Mutational analysis of a nanobody designed against the Lj965 prophage protein

The starting design was a nanobody (VHH) of 112 residues, for which no position on the target could be predicted with confidence. The target was the Lj965 prophage protein from Leuconostoc, possibly a single domain of it. Structures and binding outcomes alike came from computation, and none was measured.

Target sequence: MSNQQLFTQLKQLAKLVEGNSVTVPAFSKESRTLLKDKATRNSKFDLIINKKGHRNKDIFSLVIMSSNYPDKIMMRLDYSGSSHKGVETPHVHIFDEQHDFGSKAISLQNLSSIMINQYMDALTWFLKENSVDMSGVQIQETIV

Starting nanobody: EVQLVESGGGLVQAGGSLRLSCVASGIIVEDNIMAWYRQPPGNERDWVATIFGSSTLYADSVKGRFTVSRDNAKNTLYLQMNSLEPEDTATYYCWDSDDNIWGQGTLVTVSS

The predicted pose of the binder on its target:
């Protein structure tokens, strides 16, 4: 199986949120949520939500990683922060072969069919784009 | 230009320890997703550990024995390897996710 085929397969696997809760961390913190393959429970994914920034209070980044992918990182969304090679935030890095394993940034608005007005829109897009089953899942914002 | 330079490899007895360093230029290690990989002789490259923000992740084979960290003032990524085993023998590479750049690697040989 080619790397591109493996990436596509893992991206499309329906995923369950362990504990039925995704925590958006407090300012300057991060959270890590375990996802599992819905059908077999054999593949593990990590969702990392990072609000940790030392130069800007509003840093918000999302990462999904897979234990079954050779480079481990599948996708990163930077909602805020610096541009990457001329592509302003919010933007996405896709760690497949077609996107040079994450070195190319793509504007989120070019990928999303819905308007992205706030970080929760970006989080919702990110979860659905990676086939996360949101049935019964609570997204909880952490207050300091 | 982005450059990553690994060092600290060598020959060590089983049960021993080594600390690998990856000195970066052209990027800011603190801001990037950084990782360690290793390539055993005659085998494919395997993921070892990743650091992003304060989050660290480890392959099951090294969990509890290896620790990834960084020194932001020196723009340097570290891999502390304890309780080394012969199967840890490999060339170890650091990796920068933003540019998909690898270092040249540093060889670790663990003798039985």
């Amino acid at each position: 199986m080619s790397n591109q085929q493996l990436f596509t397969q893992l991206k499309q696997l329906a995923k369950l949120v362990e504990g039925n809760s995704v925590t958006v961390p407090a300012f300057s913190k991060e959270s890590r949520t375990l996802l599992k393959d819905k059908a077999t429970r054999n593949s593990k994914f990590d969702l990392i939500i990072n609000k940790k920034g030392h130069r800007n209070k509003d840093i918000f980044s999302l990462v999904i990683m897979s234990s079954n992918y050779p480079d481990k990182i599948m996708m990163r969304l930077d909602y805020s922060g610096s541009s990457h090679k001329g592509v302003e935030t919010p933007h996405v890095h896709i760690f497949d072969e077609q996107h040079d394993f994450g070195s190319k940034a793509i504007s989120l608005q070019n990928l999303s069919s819905i308007m992205i007005n706030q970080y929760m829109d970006a989080l919702t897009w990110f979860l659905k784009e990676n086939s996360v089953d949101m049935s019964g899942v609570q997204i909880q914002e952490t207050i300091v | 230009e982005v450059q990553l330079v690994e060092s600290g490899g060598g020959l060590v007895q089983a049960g021993g320890s080594l600390r690998l360093s990856c000195v970066a230029s052209g990027i800011i290690v603190e801001d990037n997703i950084m990782a360690w990989y290793r390539q055993p002789p005659g085998n494919e490259r395997d993921w070892v550990a990743t650091i992003f923000g304060s989050s660290t992740l480890y392959a099951d084979s090294v969990k509890g024995r290896f620790t990834v960290s960084r020194d932001n003032a020196k723009n340097t990524l570290y891999l502390q390897m304890n309780s080394l085993e012969p199967e840890d023998t490999a060339t170890y590479y650091c990796w920068d996710s933003d540019d998909n750049i690898w270092g040249q690697g540093t060889l670790v040989t663990v003798s039985s």

Residues were numbered sequentially along each chain, without an antibody numbering scheme. Each trial mutated the best design so far, called the template, and was compared with it.

Trial 1. L57F in CDR2 and S97A in CDR3 replaced residues that had no assignable contacts. The calculation strongly favored the pair, which became the template. The nanobody now docked, with Phe57 resting on the target's strand residues Arg32, Asp46, Ile48 and Met65, and Ala97 grazing its Ile73, Phe95, Phe101 and Gly102. A broad ring plausibly suited the strand surface, although the two contributions were not separated here.

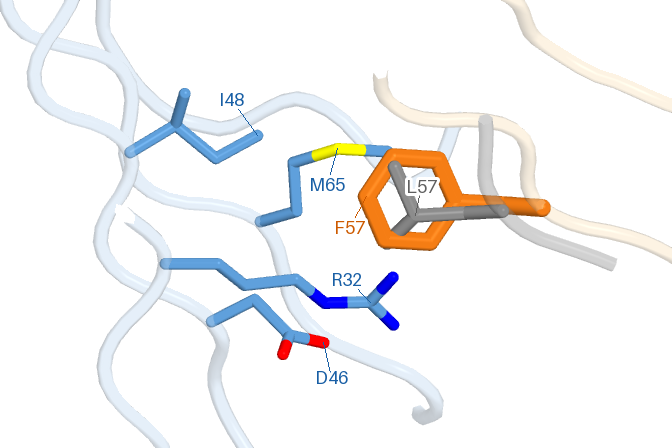
L57F beside target Arg32, Asp46, Ile48 and Met65, with the old side chain in gray, the new one in orange and the target's residues in blue. Dashes in these pictures mark polar contacts in a single prediction; some don't hold up in repeat predictions, and the text doesn't count them.

Trial 2. F52M and F57P replaced both phenylalanines of CDR2. Phe52 had lain against target Ile48, Asn50, Val63 and Arg76, and Phe57 against the neighboring patch. The variant was strongly disfavored and could not be placed reliably. Losing both rings probably removed much of the packing, and proline may also have strained the backbone.

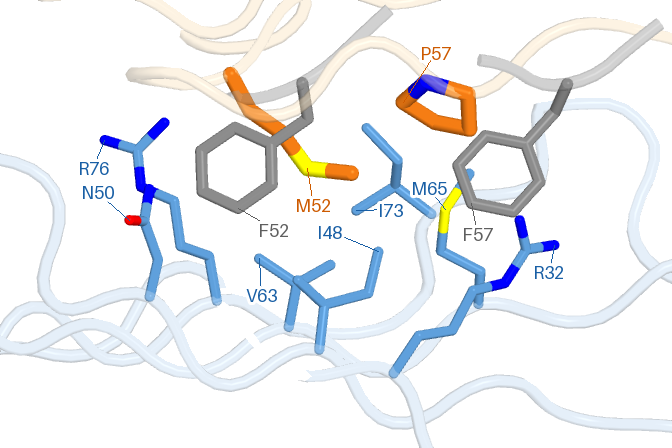
F52M and F57P with target Arg32, Ile48, Asn50, Val63, Met65 and Arg76.

Trial 3. I33L altered a CDR1 residue nestled against target Val63, Ile73 and Arg76. The calculation went heavily against it, and no dependable docking remained. Since leucine matches isoleucine in size and differs in where it branches, the site appeared sensitive to shape.

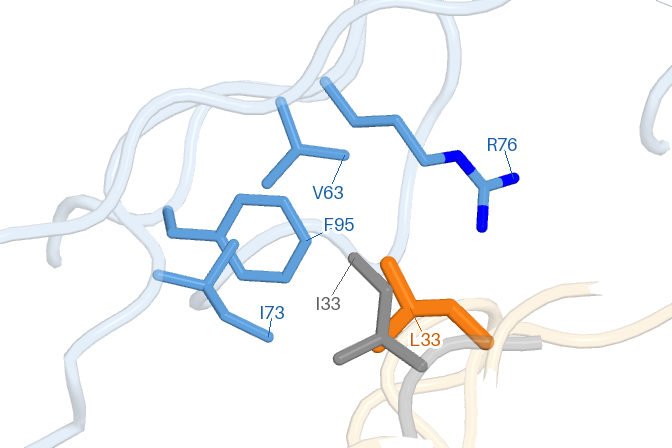
I33L among target Val63, Ile73, Arg76 and Phe95.

Trial 4. I28V and I33M combined a change at Ile28, which then had no consistent target contact, with another substitution of the packed Ile33. This pair was strongly disfavored, leaving the placement uncertain. Unbranched methionine may have fitted poorly, in keeping with the leucine result, but an effect of Val28 could not be excluded.

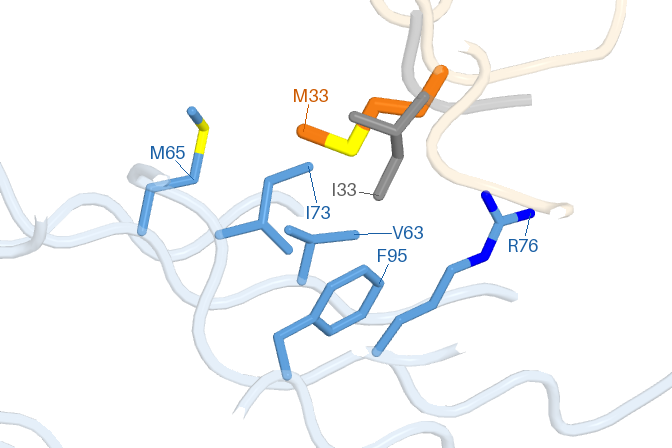
I33M near target Val63, Met65, Ile73 and Arg76.

Trial 5. F57R put a charged chain in place of the ring covering target Arg32, Asp46, Ile48 and Met65. It was disfavored by a wide margin, and the binding geometry became undefined. Although Asp46 offered a possible partner, arginine probably sacrificed hydrophobic packing and brought positive charge near Arg32.

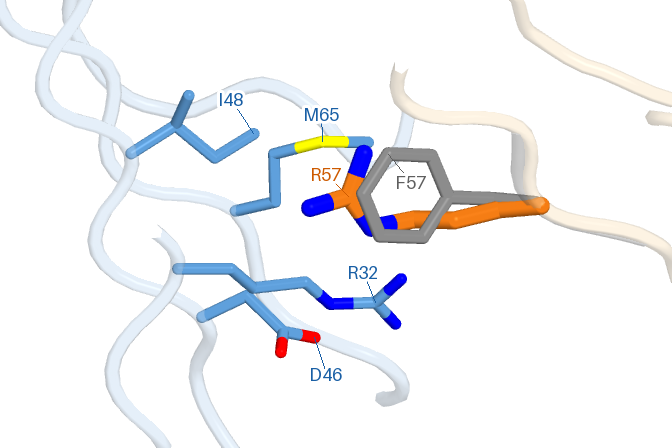
F57R, laid onto the earlier design's pose, with target Arg32, Asp46, Ile48 and Met65.

Trial 6. F52Q introduced an amide where the ring had met target Ile48, Asn50, Val63 and Arg76. The calculation strongly disfavored it and gave no reliable complex. This single mutation showed that position 52 mattered in its own right, presumably because glutamine could not cover the nonpolar Ile48 and Val63 as phenylalanine did.

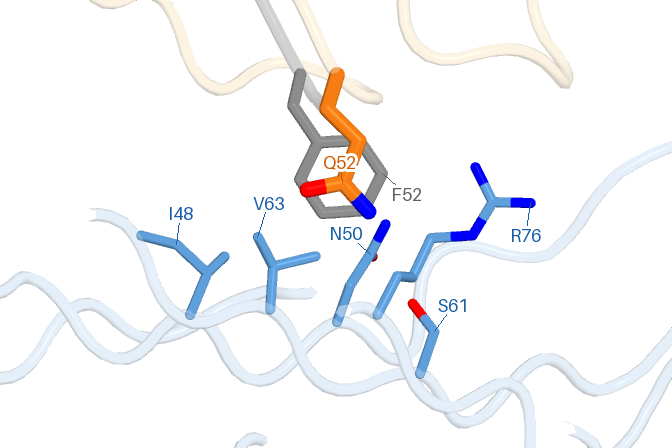
F52Q facing target Ile48, Asn50, Val63 and Arg76.

Trial 7. S55D changed a CDR2 serine that hydrogen bonded to target Glu30 through both backbone and side chain. The mutation was heavily disfavored, with no settled docking. Aspartate would have replaced a hydroxyl donor with a negative charge facing another carboxylate, a likely source of repulsion.

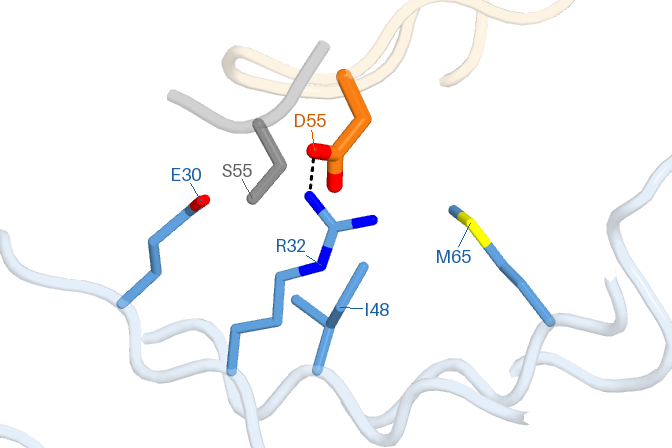
S55D near target Glu30, Arg32 and Ile48.

Trial 8. A97W greatly enlarged a residue that had only brushed target Ile73, Phe95, Phe101 and Gly102. The calculation strongly disfavored the tryptophan, and the nanobody lost its defined position. The light contacts of alanine may have marked a narrow gap with no room for an indole ring.

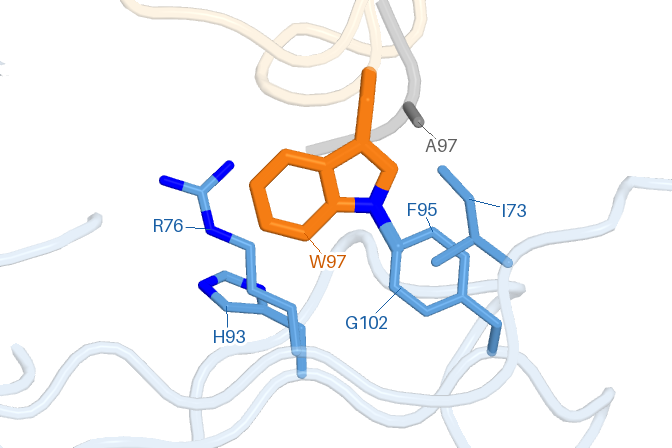
A97W with target Ile73, Arg76, His93, Phe95 and Gly102.

Trial 9. D98V removed a CDR3 carboxylate that leaned on target Arg76 and formed a salt bridge with it. The variant was strongly disfavored, although it still docked. Val98 made a backbone-to-backbone hydrogen bond with target Ser103, while the nanobody's Tyr37 gained a hydrogen bond to Asp71 and its Ala97 packed against Phe95. These additions apparently did not make up for the lost charge pair.

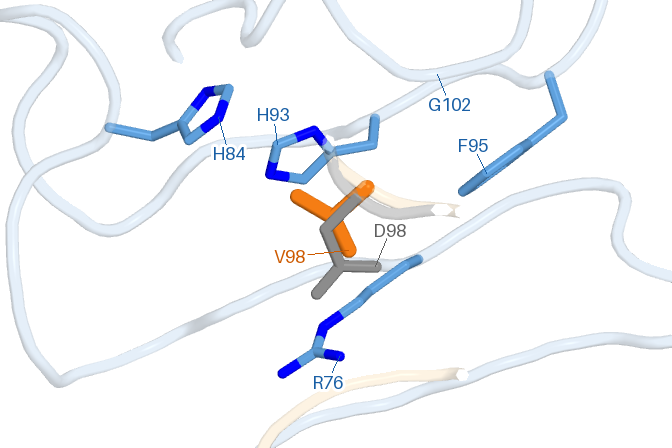
D98V near target Arg76, His84, His93 and Phe95.

Trial 10. S54D altered another CDR2 serine whose backbone and side chain hydrogen bonded to target Glu30. The calculation favored this mutation, and it joined L57F and S97A in the template. Asp54 kept the backbone bond and lay against target Lys52 in a salt bridge. Elsewhere, the nanobody's Ala97 packed against Phe95 and its Asp99 hydrogen bonded to His84. The lysine probably offset the like charge of nearby Glu30, a compensation that position 55 seemed to lack.

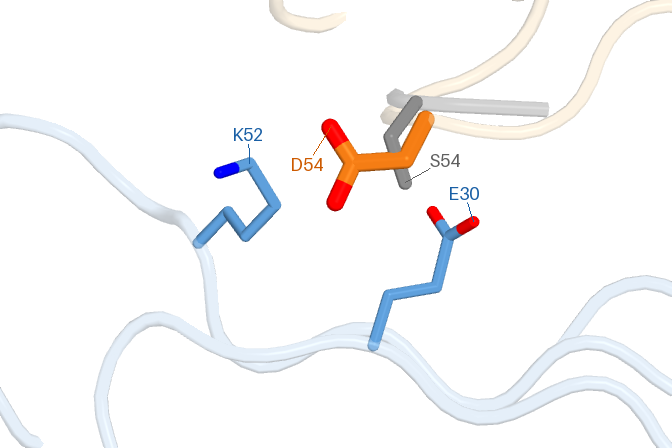
S54D with target Glu30 and Lys52.

Trial 11. W95R replaced a CDR3 tryptophan that rested on the target's loop residues Asp71 and Ile73. Arginine was favored and was carried forward. It formed a salt bridge with Asp71, against which the framework residue Tyr37 now also packed. The nanobody's Ala97 lost its packing with Phe95, and its Asn100 lost hydrogen bonds to target Asp100. Pairing the acidic loop with a positive charge seemed to outweigh those losses.

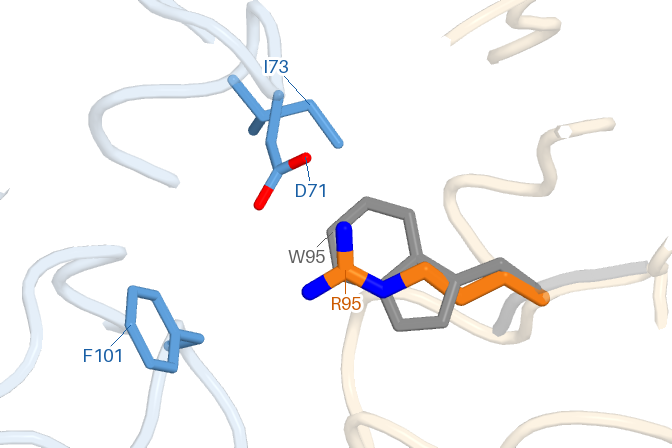
W95R beside target Asp71, Ile73 and Phe101.

Trial 12. E30T and N100I changed the nanobody's Glu30 in CDR1, which lay against target His54, and its Asn100 in CDR3, which skimmed target Asp100, Phe101 and Ser103. The combination was strongly disfavored, and the nanobody docked differently. Thr30 had no persistent contact, while Ile100 met target Lys85 and Gly86. Either mutation could have unsettled the earlier arrangement.

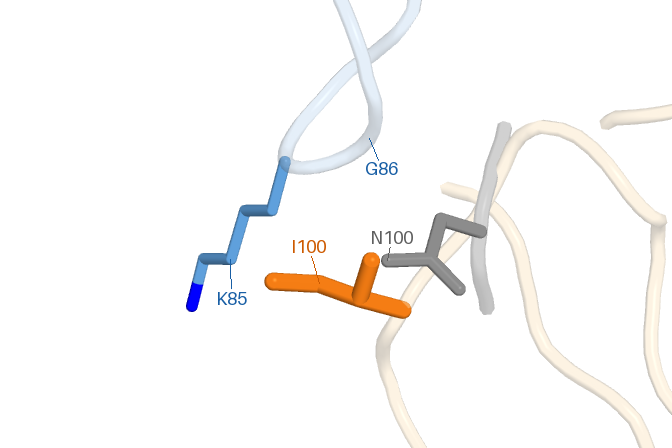
N100I near target Lys85 and Gly86, with the old binder laid onto the new pose.

Trial 13. D98Y substituted an aromatic residue for the aspartate paired with target Arg76. The calculation came out firmly against it, by a large margin. Tyr98 packed against target Arg76, His84 and His93 and hydrogen bonded to Asp78 and His93, but the nanobody's Ile33 lost contact with Arg76 and its Tyr37 no longer packed against Asp71. As with valine, new contacts seemed a poor exchange for the salt bridge.

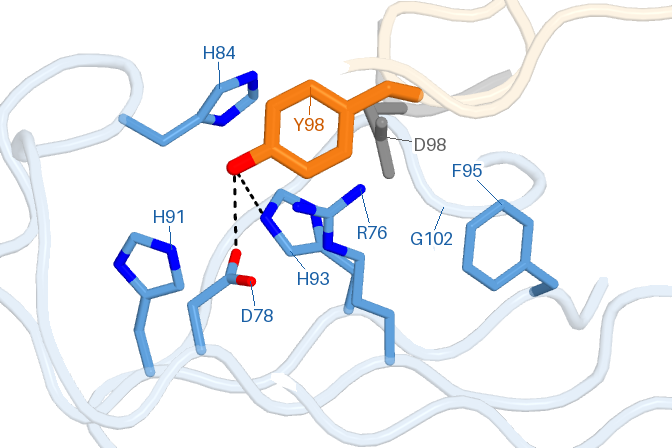
D98Y among target Arg76, Asp78, His84 and His93.

Trial 14. T50F and N100Y placed rings at Thr50 in CDR2, which touched target Met65, and at the lightly engaged Asn100. Together they were strongly disfavored. Phe50 reached target Met65, Asp71, Lys72 and Ile73, and Tyr100 rested on Phe101, while the nanobody's Tyr37 lost its packing against Asp71. Crowding of that target loop was possible, but neither mutation was tested alone.

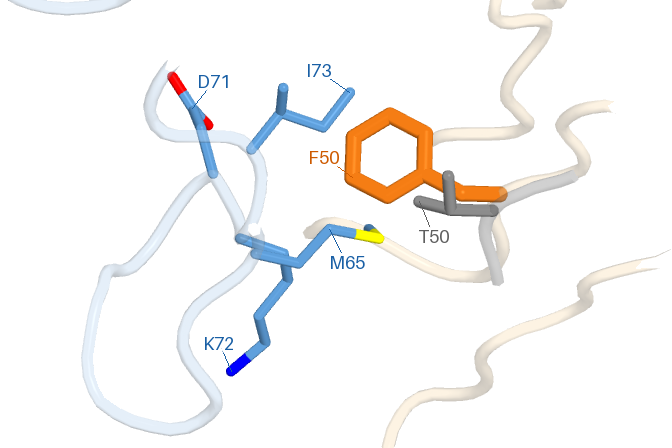
T50F with target Met65, Asp71, Lys72 and Ile73.

Trial 15. G53Y added a side chain at a CDR2 glycine in glancing contact with target Glu30 and Asn50. The calculation disfavored it, though less severely than the preceding pair. Tyr53 lay against target Asn50 and Lys52, so the contacts offered no clear explanation. The loop may have depended on the backbone freedom of glycine.

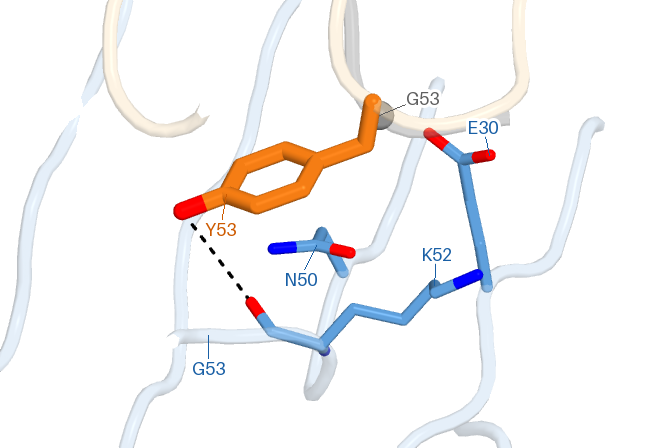
G53Y near target Glu30, Asn50 and Lys52.

Trial 16. N100Q lengthened by one methylene the asparagine that skimmed target Asp100, Phe101 and Ser103. This mutation was strongly disfavored. Gln100 hydrogen bonded to the backbone of Phe101 and packed against Phe101 and Ser103, while the nanobody's Tyr37 again lost its packing against Asp71. A small shift of the interface was conceivable, but the contacts did not account for so large a penalty.

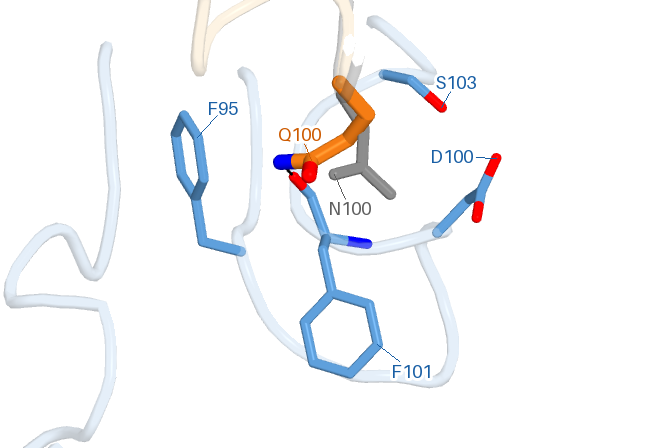
N100Q with target Phe95, Asp100, Phe101 and Ser103.

Trial 17. F57I exchanged the ring over target Arg32, Asp46, Ile48 and Met65 for a branched aliphatic chain. The result was disfavored by the calculation. Ile57 kept only Met65 from that set and added Lys72, while the nanobody's Thr50 shifted its contact from Met65 to Ile73. The smaller side chain seemed unable to span the patch.

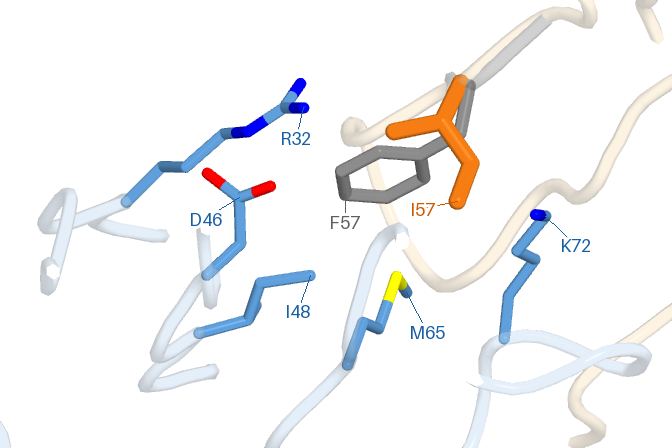
F57I beside target Arg32, Asp46, Ile48, Met65 and Lys72.

Trial 18. F57L restored the starting residue in place of the same ring. The calculation disfavored the reversion. Leu57 reached target Arg32 and Met65 but missed Asp46 and Ile48. This isolated a benefit of phenylalanine, probably its wider coverage, and showed that leucine still permitted docking when the other retained mutations were present.

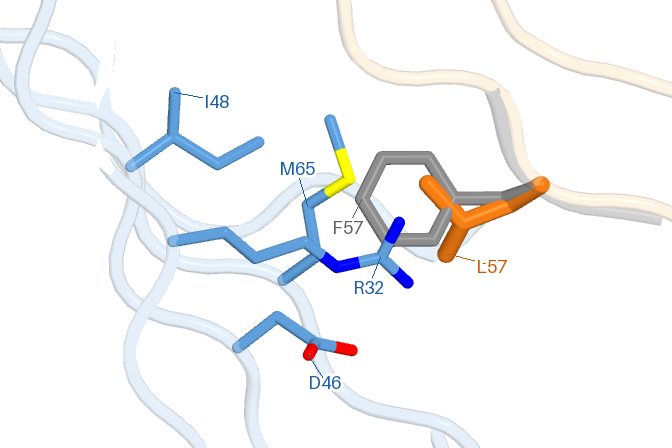
F57L with target Arg32, Asp46, Ile48 and Met65.

The best design overall was the template from trial 11, carrying S54D, F57 from the L57F mutation, W95R and S97A. It was strongly favored over the starting nanobody and had a confidently predicted interface.

Final nanobody: EVQLVESGGGLVQAGGSLRLSCVASGIIVEDNIMAWYRQPPGNERDWVATIFGDSTFYADSVKGRFTVSRDNAKNTLYLQMNSLEPEDTATYYCRDADDNIWGQGTLVTVSS

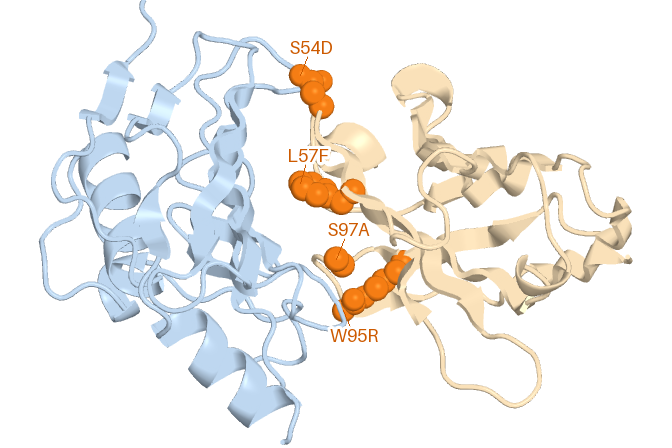
The whole final complex, with the target in pale blue, the binder in pale orange and the side chains that differ from the start as orange spheres.

The predictions favored a binder that covered the target's strands with closely fitted hydrophobic side chains: Phe52 over Ile48 and Val63, Phe57 across Arg32, Asp46, Ile48 and Met65, and Ile33 against Val63, Ile73 and Arg76. Around this core they favored complementary charges, with the binder's Asp54, Arg95 and Asp98 meeting target Lys52, Asp71 and Arg76, respectively, and the neutral Ser55 hydrogen bonding to target Glu30. Further modelled support came from CDR1 at target His54, the Thr56 backbone at target Arg32, and framework residues Tyr37 and Trp47 at target Asp71 and Lys72, though none of these contacts was tested in isolation.

The calculations argued against giving up either CDR2 phenylalanine, reshaping Ile33, placing an acid at position 55 or removing the one at position 98. They also preferred the compact Gly53, Ala97 and Asn100 of the binder to the larger residues tried there. Additional contacts alone did not improve predicted binding, which appeared to depend more on matched shape and charge.